# Reshaping a nanobody against flagellar protein FliS

The target is the bacterial flagellar protein FliS, and the binder is a nanobody of 112 residues. All structures and binding effects here are model predictions, not experimental findings.

Target sequence: MNIAFARNEYTNTKTNSLSSKAENFEAISFALDQLLNSMQGLRETSDIEQKDSCFEKSLTSIYFLQKCLDFEAGGELAKNLFRVYEFSRQAVLDFVLREKGSENMDKSIEYVTLIKEGWTEIESSL

Starting nanobody: EVQLVESGGGLVQAGGSLRLSCVASGITISSRMMAWYRQPPGNERDWVATIYKSITWYADSVKGRFTVSRDNAKNTLYLQMNSLEPEDTATYYCWDRYASIWGQGTLVTVSS

Modelled complex:
């Protein structure tokens, strides 16, 4: 299954929750790390093949993170997280497809870092 | 050695359609990230559409009206342009970011 195709279908349909329970905690933490690492790789590498790999990993991670949101249980937090992930998705697309928007990439990395820090605090309070 | 040749541009009335082609030689386009850009008169080159593997992305200004596709057997990239508007007037370029090359462009003029 091509993740970018699945992401485009997701954008065209209403957001739904696939997996937002605590049992997914480690998978979400892993996806946040992969998203951060791949977005930084997009910024840092000049190798086109490595950039394309980072592009795919970024979009895959964003898709997974958005699918894990539970809007019924999470309310405004889930809506705000979706918006941050959507901002990240757009920043990645602009950076790779339009070759601009490095400021938005940097902002996206900052926002996702804050999400990861908050996620880690929840983990350590178990 | 790598060459991209655009064709299919011309004069068309608003609301009309055109299909642009980009024939590639020296590379195989089937697995590459290929794109269309356009340069309106007196303006900077703008991104229009990208195809990578089987996935496509479009600029907001053309979404729903333009379709990028490719024919791997002919090593050709296409841009189907429907419901053309005067602001679509531009020279259209094919882009292969792996080889970092542009075609020479094909002019599309949309009259009102």
């Amino acid at each position: 299954m091509n993740i970018a195709f699945a992401r485009n279908e997701y954008t065209n349909t209403k957001t739904n929750s696939l997996s937002s329970k605590a049992e997914n905690f480690e998978a979400i933490s892993f996806a946040l790390d992969q998203l951060l690492n791949s977005m930084q790789g997009l910024r840092e590498t000049s190798d086109i093949e490595q950039k394309d790999s980072c592009f795919e990993k970024s979009l895959t991670s964003i898709y997974f993170l958005q699918k894990c949101l539970d809007f019924e249980a999470g309310g405004e937090l889930a809506k705000n997280l979706f918006r941050v992930y959507e901002f990240s998705r757009q920043a990645v697309l602009d950076f790779v497809l339009r070759e601009k928007g490095s400021e938005n990439m940097d902002k996206s990395i900052e926002y996702v870092t804050l999400i990861k820090e908050g996620w880690t605090e929840i983990e350590s309070s178990l | 050695e790598v060459q991209l040749v655009e064709s299919g541009g011309g004069l068309v009335q608003a609301g009309g359609s055109l299909r642009l082609s980009c024939v590639a030689s020296g590379i195989t386009i089937s697995s590459r990230m290929m794109a269309w850009y356009r340069q309106p008169p007196g303006n900077e080159r703008d991104w229009v559409a990208t195809i990578y593997k089987s996935i496509t992305w479009y600029a907001d200004s053309v979404k729903g009206r333009f379709t990028v596709s490719r024919d791997n057997a002919k090593n050709t990239l296409y841009l189907q342009m429907n419901s053309l508007e005067p602001e679509d007037t531009a020279t259209y370029y094919c882009w292969d970011r792996y080889a970092s090359i542009w075609g020479q462009g094909t002019l599309v003029t949309v009259s009102s």

Residues are numbered sequentially along each chain, not by an antibody scheme.

The starting design sits against a helical face of FliS. The binder's Met33 (CDR1) and Thr50 and Trp57 (CDR2) cover a hydrophobic patch formed by target Phe55, Leu93, Val96 and Leu97. From the framework, Trp47 rests on target Leu97 and Arg98, while Tyr37 hydrogen bonds to the backbone of that leucine.

Nearby lies an acidic stretch. In CDR2, Tyr52 lies against target Asp52 and Glu56, and Lys53 forms a salt bridge with the latter. In CDR3, Arg97 pairs with target Asp52, and Tyr98 leans on target Ile48 and Glu49.

## 1. Position 57

Trp57 to Tyr is worth a look, because it improves predicted binding. The tryptophan spans target Phe55, Leu93 and Leu97, whereas the smaller tyrosine sits on Phe55 and Leu59. The binder's Trp47 takes over contact with target Leu93, and its Asp46 gains a salt bridge to target Arg98, although its Tyr52 loses a hydrogen bond to target Glu56. Less bulk may let the framework settle more favorably. This candidate becomes the current lead.

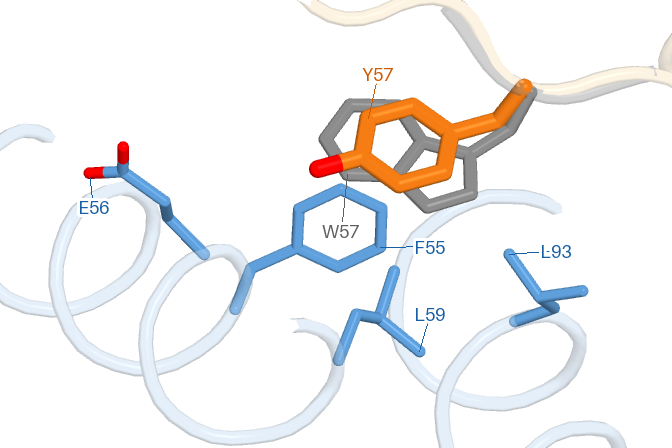
Trp57 to Tyr near target Phe55, Leu59 and Leu93, with the old binder overlaid on the new pose, the old side chain gray, the new one orange and target residues blue. The close-ups each come from a single predicted structure, whose polar contacts are dashed; the text counts only contacts that most of the models share.

## 2. Positions 53, 57 and 98

Binding-wise, the variant with Lys53 to Asn, Tyr57 to Arg and Tyr98 to Gln is predicted to be impaired. The new arginine finds target Gln90 and Asp94, but the pose shifts, and neither Asn53 nor Gln98 keeps a steady contact. The binder gives up its salt bridges to target Glu56 and Arg98, along with Tyr37's backbone hydrogen bond. Those losses probably outweigh the gains, though no single replacement can be blamed.

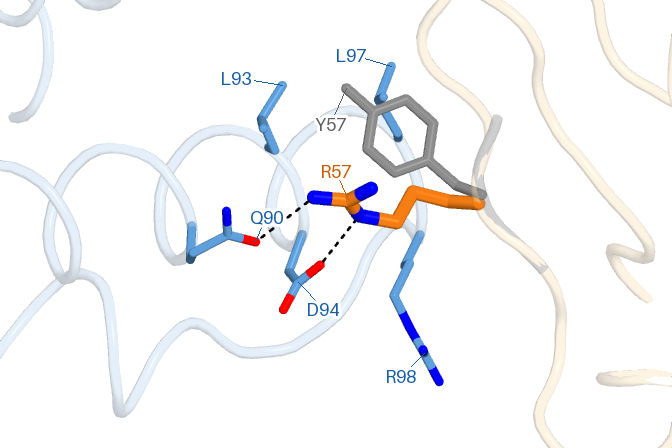
Tyr57 to Arg near target Gln90, Leu93, Asp94, Leu97 and Arg98, with the old binder overlaid on the new pose.

## 3. Position 52

Carrying the Tyr52 to Phe replacement, the binder is expected to attach less firmly. Without its hydroxyl, the ring still touches target Asp52 and Glu56 and adds Phe55. Contact with target Leu93 passes from the binder's Trp47 to its Tyr57. These small changes don't clearly explain the drop.

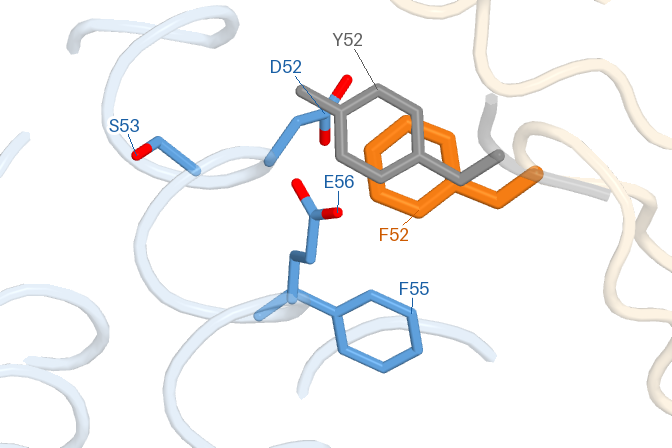
Tyr52 to Phe beside target Asp52, Phe55 and Glu56.

## 4. Positions 57, 97 and 98

With Tyr57 to Phe, Arg97 to Asn and Tyr98 to Val in place, the binder appears in the model to fall far short of the current lead. No reliable bound arrangement emerges, so there are no new contacts to read. In the current lead, Arg97 and Tyr98 both make polar bonds to target Asp52, and losing them together is a plausible cause.

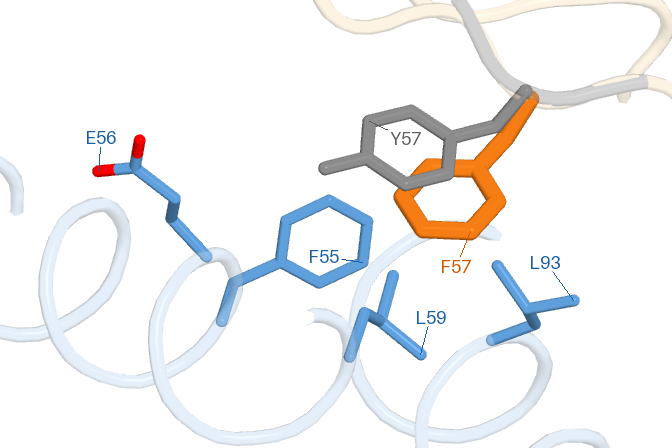
Tyr57 to Phe near target Phe55, Leu59 and Leu93, with the variant overlaid on the earlier design's pose.

## 5. Position 55

What Ile55 to Tyr does, basically, is reduce predicted binding. This CDR2 residue only grazes target Glu56 before and after, so the larger ring finds nothing new to hold. Elsewhere the binder's Trp47 cedes target Leu93 to Tyr57, and its Arg97 reaches target Ile48. The contacts offer no clear reason for the loss.

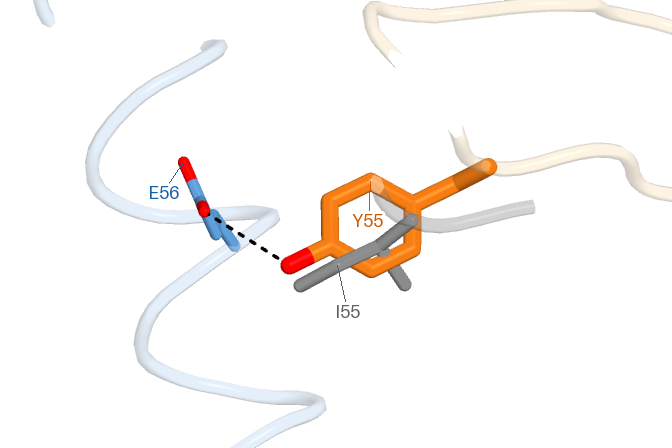
Ile55 to Tyr beside target Glu56.

## 6. Position 57

Tyr57 to Phe: a worse binder, by prediction. The phenylalanine leaves target Leu59 and lies on Phe55, Leu93 and Leu97, just as the original tryptophan does. The binder also loses Asp46's salt bridge to target Arg98 and Trp47's contact with target Leu93. The tyrosine's hydroxyl shows no hydrogen bond to the target, so it may matter by steering the ring away from that older arrangement.

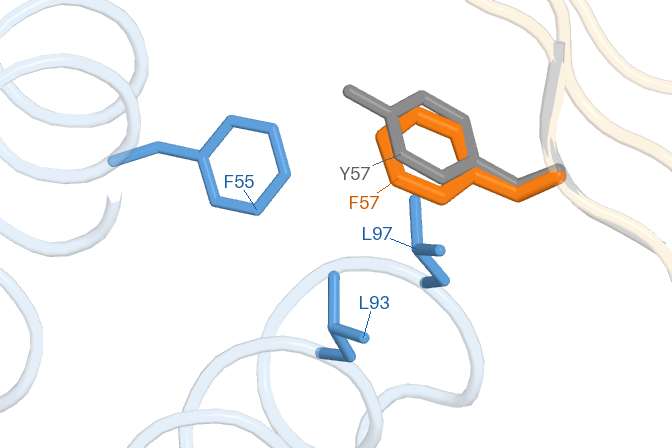
Tyr57 to Phe against target Phe55, Leu93 and Leu97, with the old binder overlaid on the new pose.

## 7. Position 97

Arg97 to Lys is worth a look, because it keeps the positive charge yet impairs modelled binding. The lysine pairs with target Glu99 instead of Asp52, and the pose shifts. The binder's Tyr37 and Asp46 lose their bonds to target Leu97 and Arg98. Charge alone seems insufficient: arginine's longer reach and flat guanidinium group probably help hold the nanobody in register.

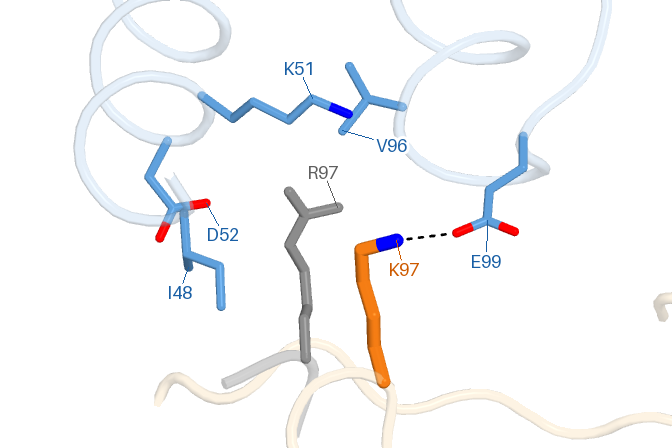
Arg97 to Lys among target Lys51, Asp52, Val96 and Glu99.

## 8. Positions 50, 52 and 57

Binding-wise, the variant with Thr50 to Met, Tyr52 to Arg and Tyr57 to Phe is predicted to be severely impaired. The model cannot place it on the target with confidence. Phe57 is already unfavorable alone, and longer side chains at the other two positions may crowd CDR2 against target Asp52, Glu56 and Leu97. Their separate effects remain unknown.

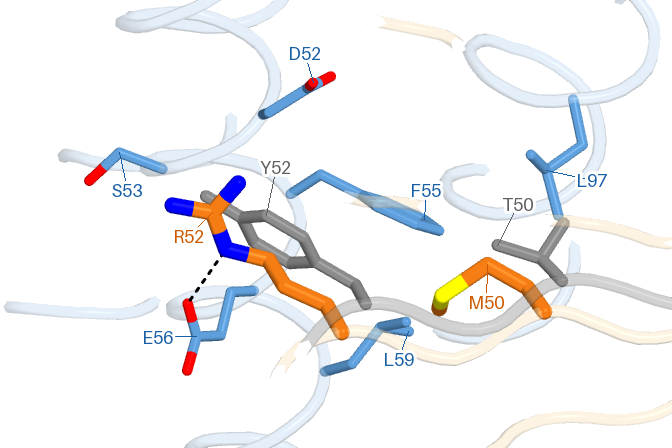
Tyr52 to Arg and Thr50 to Met near target Asp52, Phe55, Glu56 and Leu97.

## 9. Position 98

Carrying Tyr98 to Lys, the binder is predicted to hold the target less firmly. The lysine makes a salt bridge with target Glu49, but gives up the tyrosine's packing on Ile48 and Glu49 and its hydrogen bond to target Asp52. Salt bridges near a surface compete with water, and in this setting the new one apparently doesn't repay the loss of the ring.

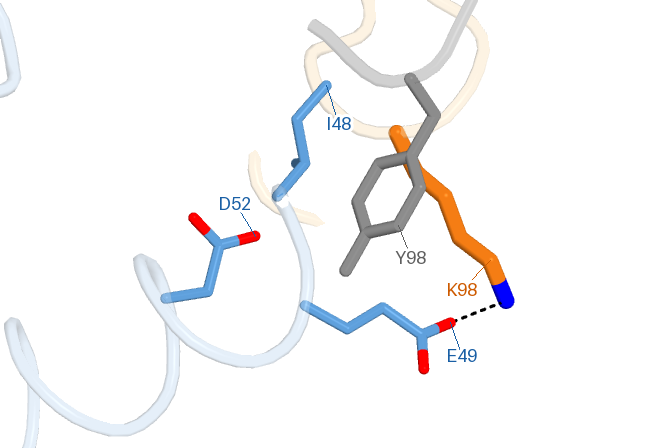
Tyr98 to Lys beside target Ile48, Glu49 and Asp52.

## 10. Positions 57, 98 and 100

With Tyr57 to Leu, Tyr98 to Ala and Ser100 to Gly in place, the binder appears to underperform the current lead in the prediction. Leu57 fits against target Phe55, Leu59 and Leu93, though the binder's Trp47 loses that last contact. Ala98 merely brushes target Ile48, and position 100 has no lasting contact either way. The trimmed CDR3 is a likely cost, but it isn't tested separately.

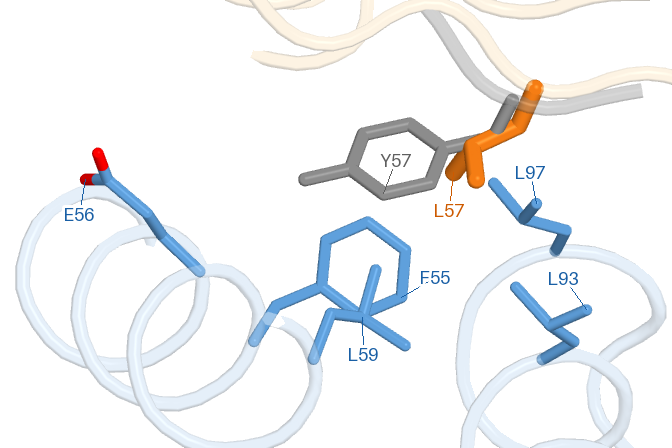
Tyr57 to Leu against target Phe55, Leu59 and Leu93.

## 11. Positions 50, 97 and 98

What Thr50 to Val, Arg97 to Tyr and Tyr98 to Phe do, basically, is cut predicted binding sharply. The complex has no trustworthy pose. As in candidate 4, CDR3 is stripped of both the charge and the hydroxyl that engage target Asp52, which suggests that this carboxylate needs a polar, preferably positive, partner.

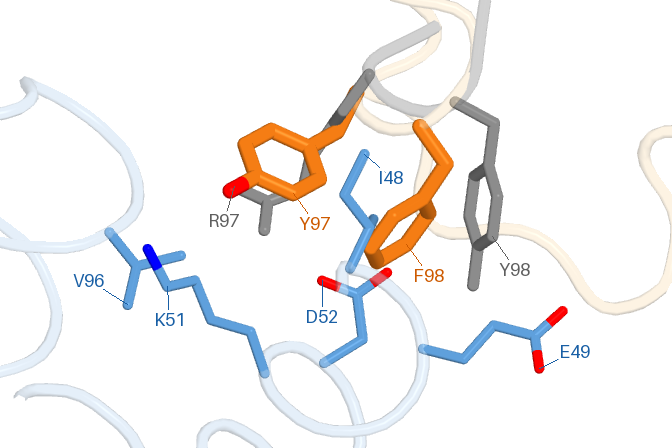
Tyr98 to Phe and Arg97 to Tyr near target Ile48, Glu49 and Asp52, with the variant overlaid on the earlier design's pose.

## 12. Position 57

Tyr57 to Pro: a better binder, according to the model. The compact proline leaves target Phe55 and sits on Leu59 and Leu93. The binder's Ile55, until now marginal, comes to rest on target Phe55 and Leu59. Removing the aromatic ring may give it room, and proline may also stiffen the loop. The gain comes despite the binder's Lys63 nearing the like-charged target Arg89. This becomes the current lead.

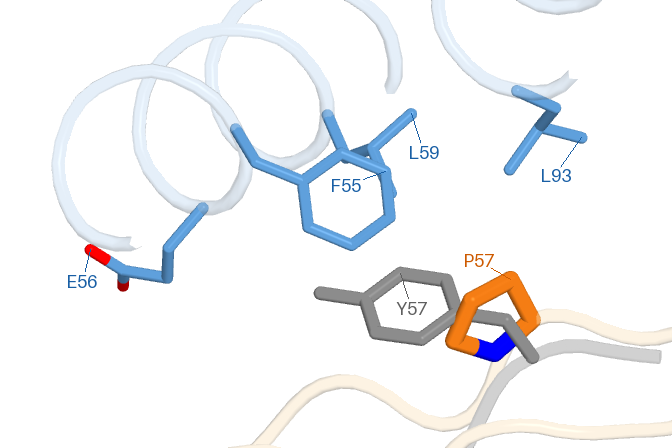
Tyr57 to Pro near target Phe55, Leu59 and Leu93.

## 13. Position 52

Tyr52 to Phe is worth a look on the Pro57 background, because here it leaves predicted binding about the same. Either ring lies against target Asp52 and Glu56, and the binder's Arg97 adds packing on Asp52. Compared with candidate 3, this suggests that the hydroxyl's value depends on the surrounding loop. The current lead keeps its tyrosine.

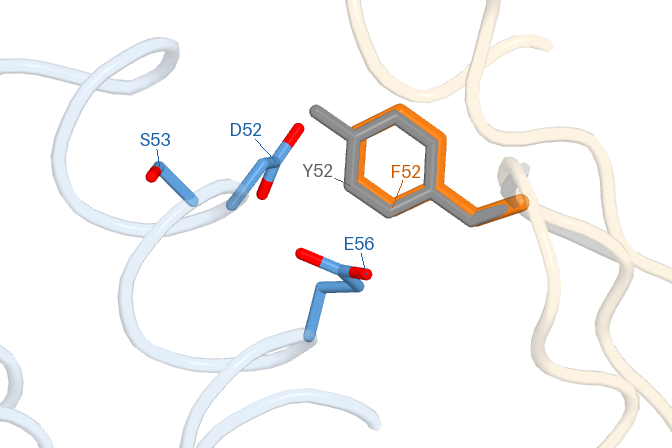
Tyr52 to Phe beside target Asp52, Ser53 and Glu56.

## 14. Position 97

Binding-wise, the Arg97 to Trp variant is predicted to be drastically impaired, with no dependable docking. The arginine lies along target Ile48 and forms a salt bridge with Asp52, which a bulky, neutral indole cannot reproduce. Since this replacement comes alone, it strengthens the case that losing Arg97 contributes to the failures of candidates 4 and 11.

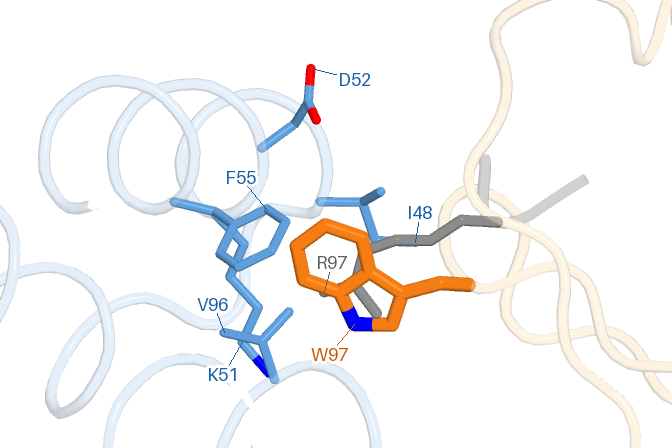
Arg97 to Trp near target Ile48, Lys51, Asp52 and Phe55.

## 15. Positions 33, 57 and 98

Carrying Met33 to Leu, Pro57 to Asp and Tyr98 to Lys, the binder is expected to attach more firmly. Leu33 keeps the methionine's contacts with target Asp52 and Phe55. Asp57 stays on target Leu93 while adding a salt bridge to Arg89 and a hydrogen bond to Tyr63. The binder's Ile55 trades target Phe55 for Tyr63, and its Lys98 exchanges the tyrosine's packing for a salt bridge to target Glu49.

Asp57's polar bonds are an appealing explanation, especially as Lys98 alone is unfavorable in candidate 9. Still, the background differs and the aspartate isn't isolated. All three replacements pass into the current lead.

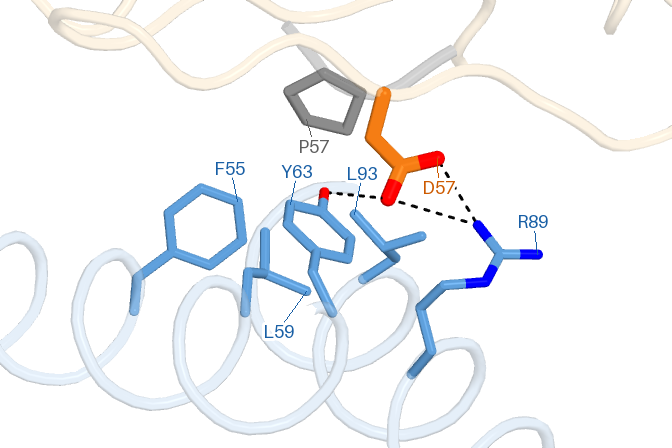
Pro57 to Asp among target Leu59, Tyr63, Arg89 and Leu93.

## 16. Positions 56, 57 and 97

With Thr56 to Trp, Asp57 to Glu and Arg97 to Val in place, the binder appears to trail the current lead in modelled binding. Glu57 preserves the bonds to target Tyr63 and Arg89, but Trp56 loses the backbone hydrogen bond to Tyr63, and Val97 lets go of target Asp52. The binder's Asp60 also parts from target Arg89 and Gln90. The missing arginine is a natural suspect, though not the only one.

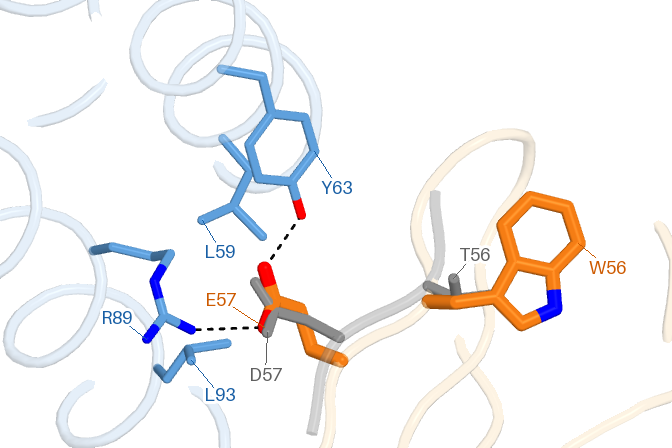
Asp57 to Glu and Thr56 to Trp near target Leu59, Tyr63, Arg89 and Leu93.

## 17. Positions 52, 55 and 57

What Tyr52 to Glu, Ile55 to Val and Asp57 to Gly do, basically, is lower predicted binding. Glu52 puts a negative charge beside target Asp52, the shorter Val55 no longer reaches target Tyr63, and Gly57 surrenders the bonds to target Tyr63 and Arg89. The binder's Lys63 gains a salt bridge to target Glu86, but its Asp60 loses one to target Arg89. Repulsion and lost contacts probably both contribute.

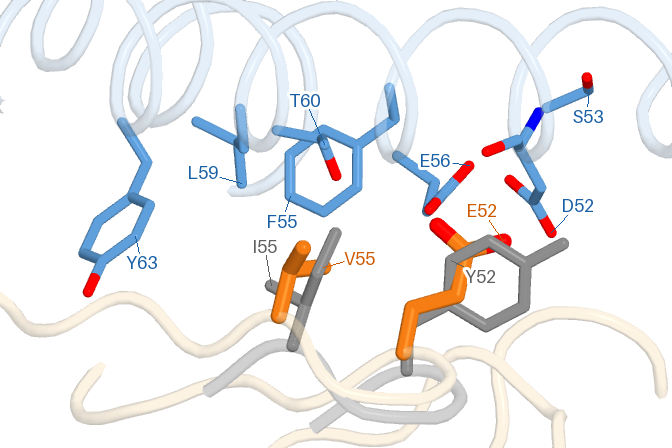
Ile55 to Val and Tyr52 to Glu near target Asp52, Glu56, Leu59 and Tyr63.

## What FliS wants from a binder

The best design overall is candidate 15, which differs from the start by Met33 to Leu, Trp57 to Asp and Tyr98 to Lys. Its interface is modelled with confidence, and its predicted binding is far better than the starting design's.

Final nanobody: EVQLVESGGGLVQAGGSLRLSCVASGITISSRLMAWYRQPPGNERDWVATIYKSITDYADSVKGRFTVSRDNAKNTLYLQMNSLEPEDTATYYCWDRKASIWGQGTLVTVSS

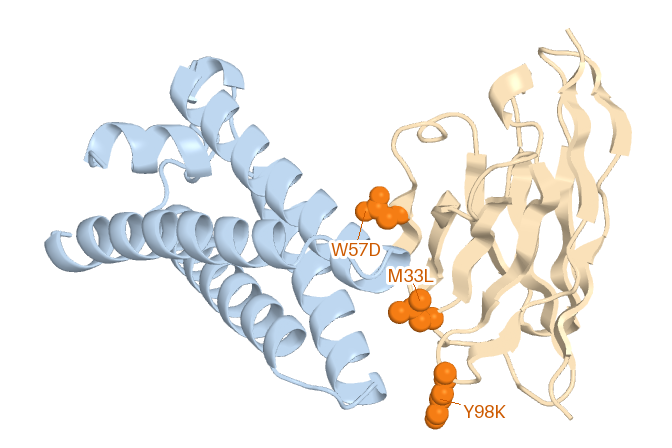
The final complex, with the target pale blue, the binder pale orange and side chains that differ from the start shown as orange spheres.

Along the target's acidic stretch, the predictions favor arginine at binder position 97, facing target Asp52. Every candidate that replaces it fares worse, even with lysine. Binder position 52 suits an aromatic ring, and Lys53 complements target Glu56. Lysine at binder position 98 pairs with target Glu49, but is not shown to help by itself.

Over the hydrophobic patch of target Phe55, Leu59, Leu93 and Leu97, the favored design uses the binder's Leu33, Trp47, Thr50 and Ile55. Binder position 57 does best with a compact residue, either proline or, in the final combination, an aspartate that reaches target Tyr63 and Arg89. The framework contributes too, with Tyr37, Asp46 and Asp60 bonding to the target's Leu97 backbone, Arg98 and Arg89 respectively.

The predictions argue against tryptophan or phenylalanine at binder position 57 and tyrosine at 55. Less directly, they discourage a charge at binder position 52 and changes that pull the framework away from its partners on the target.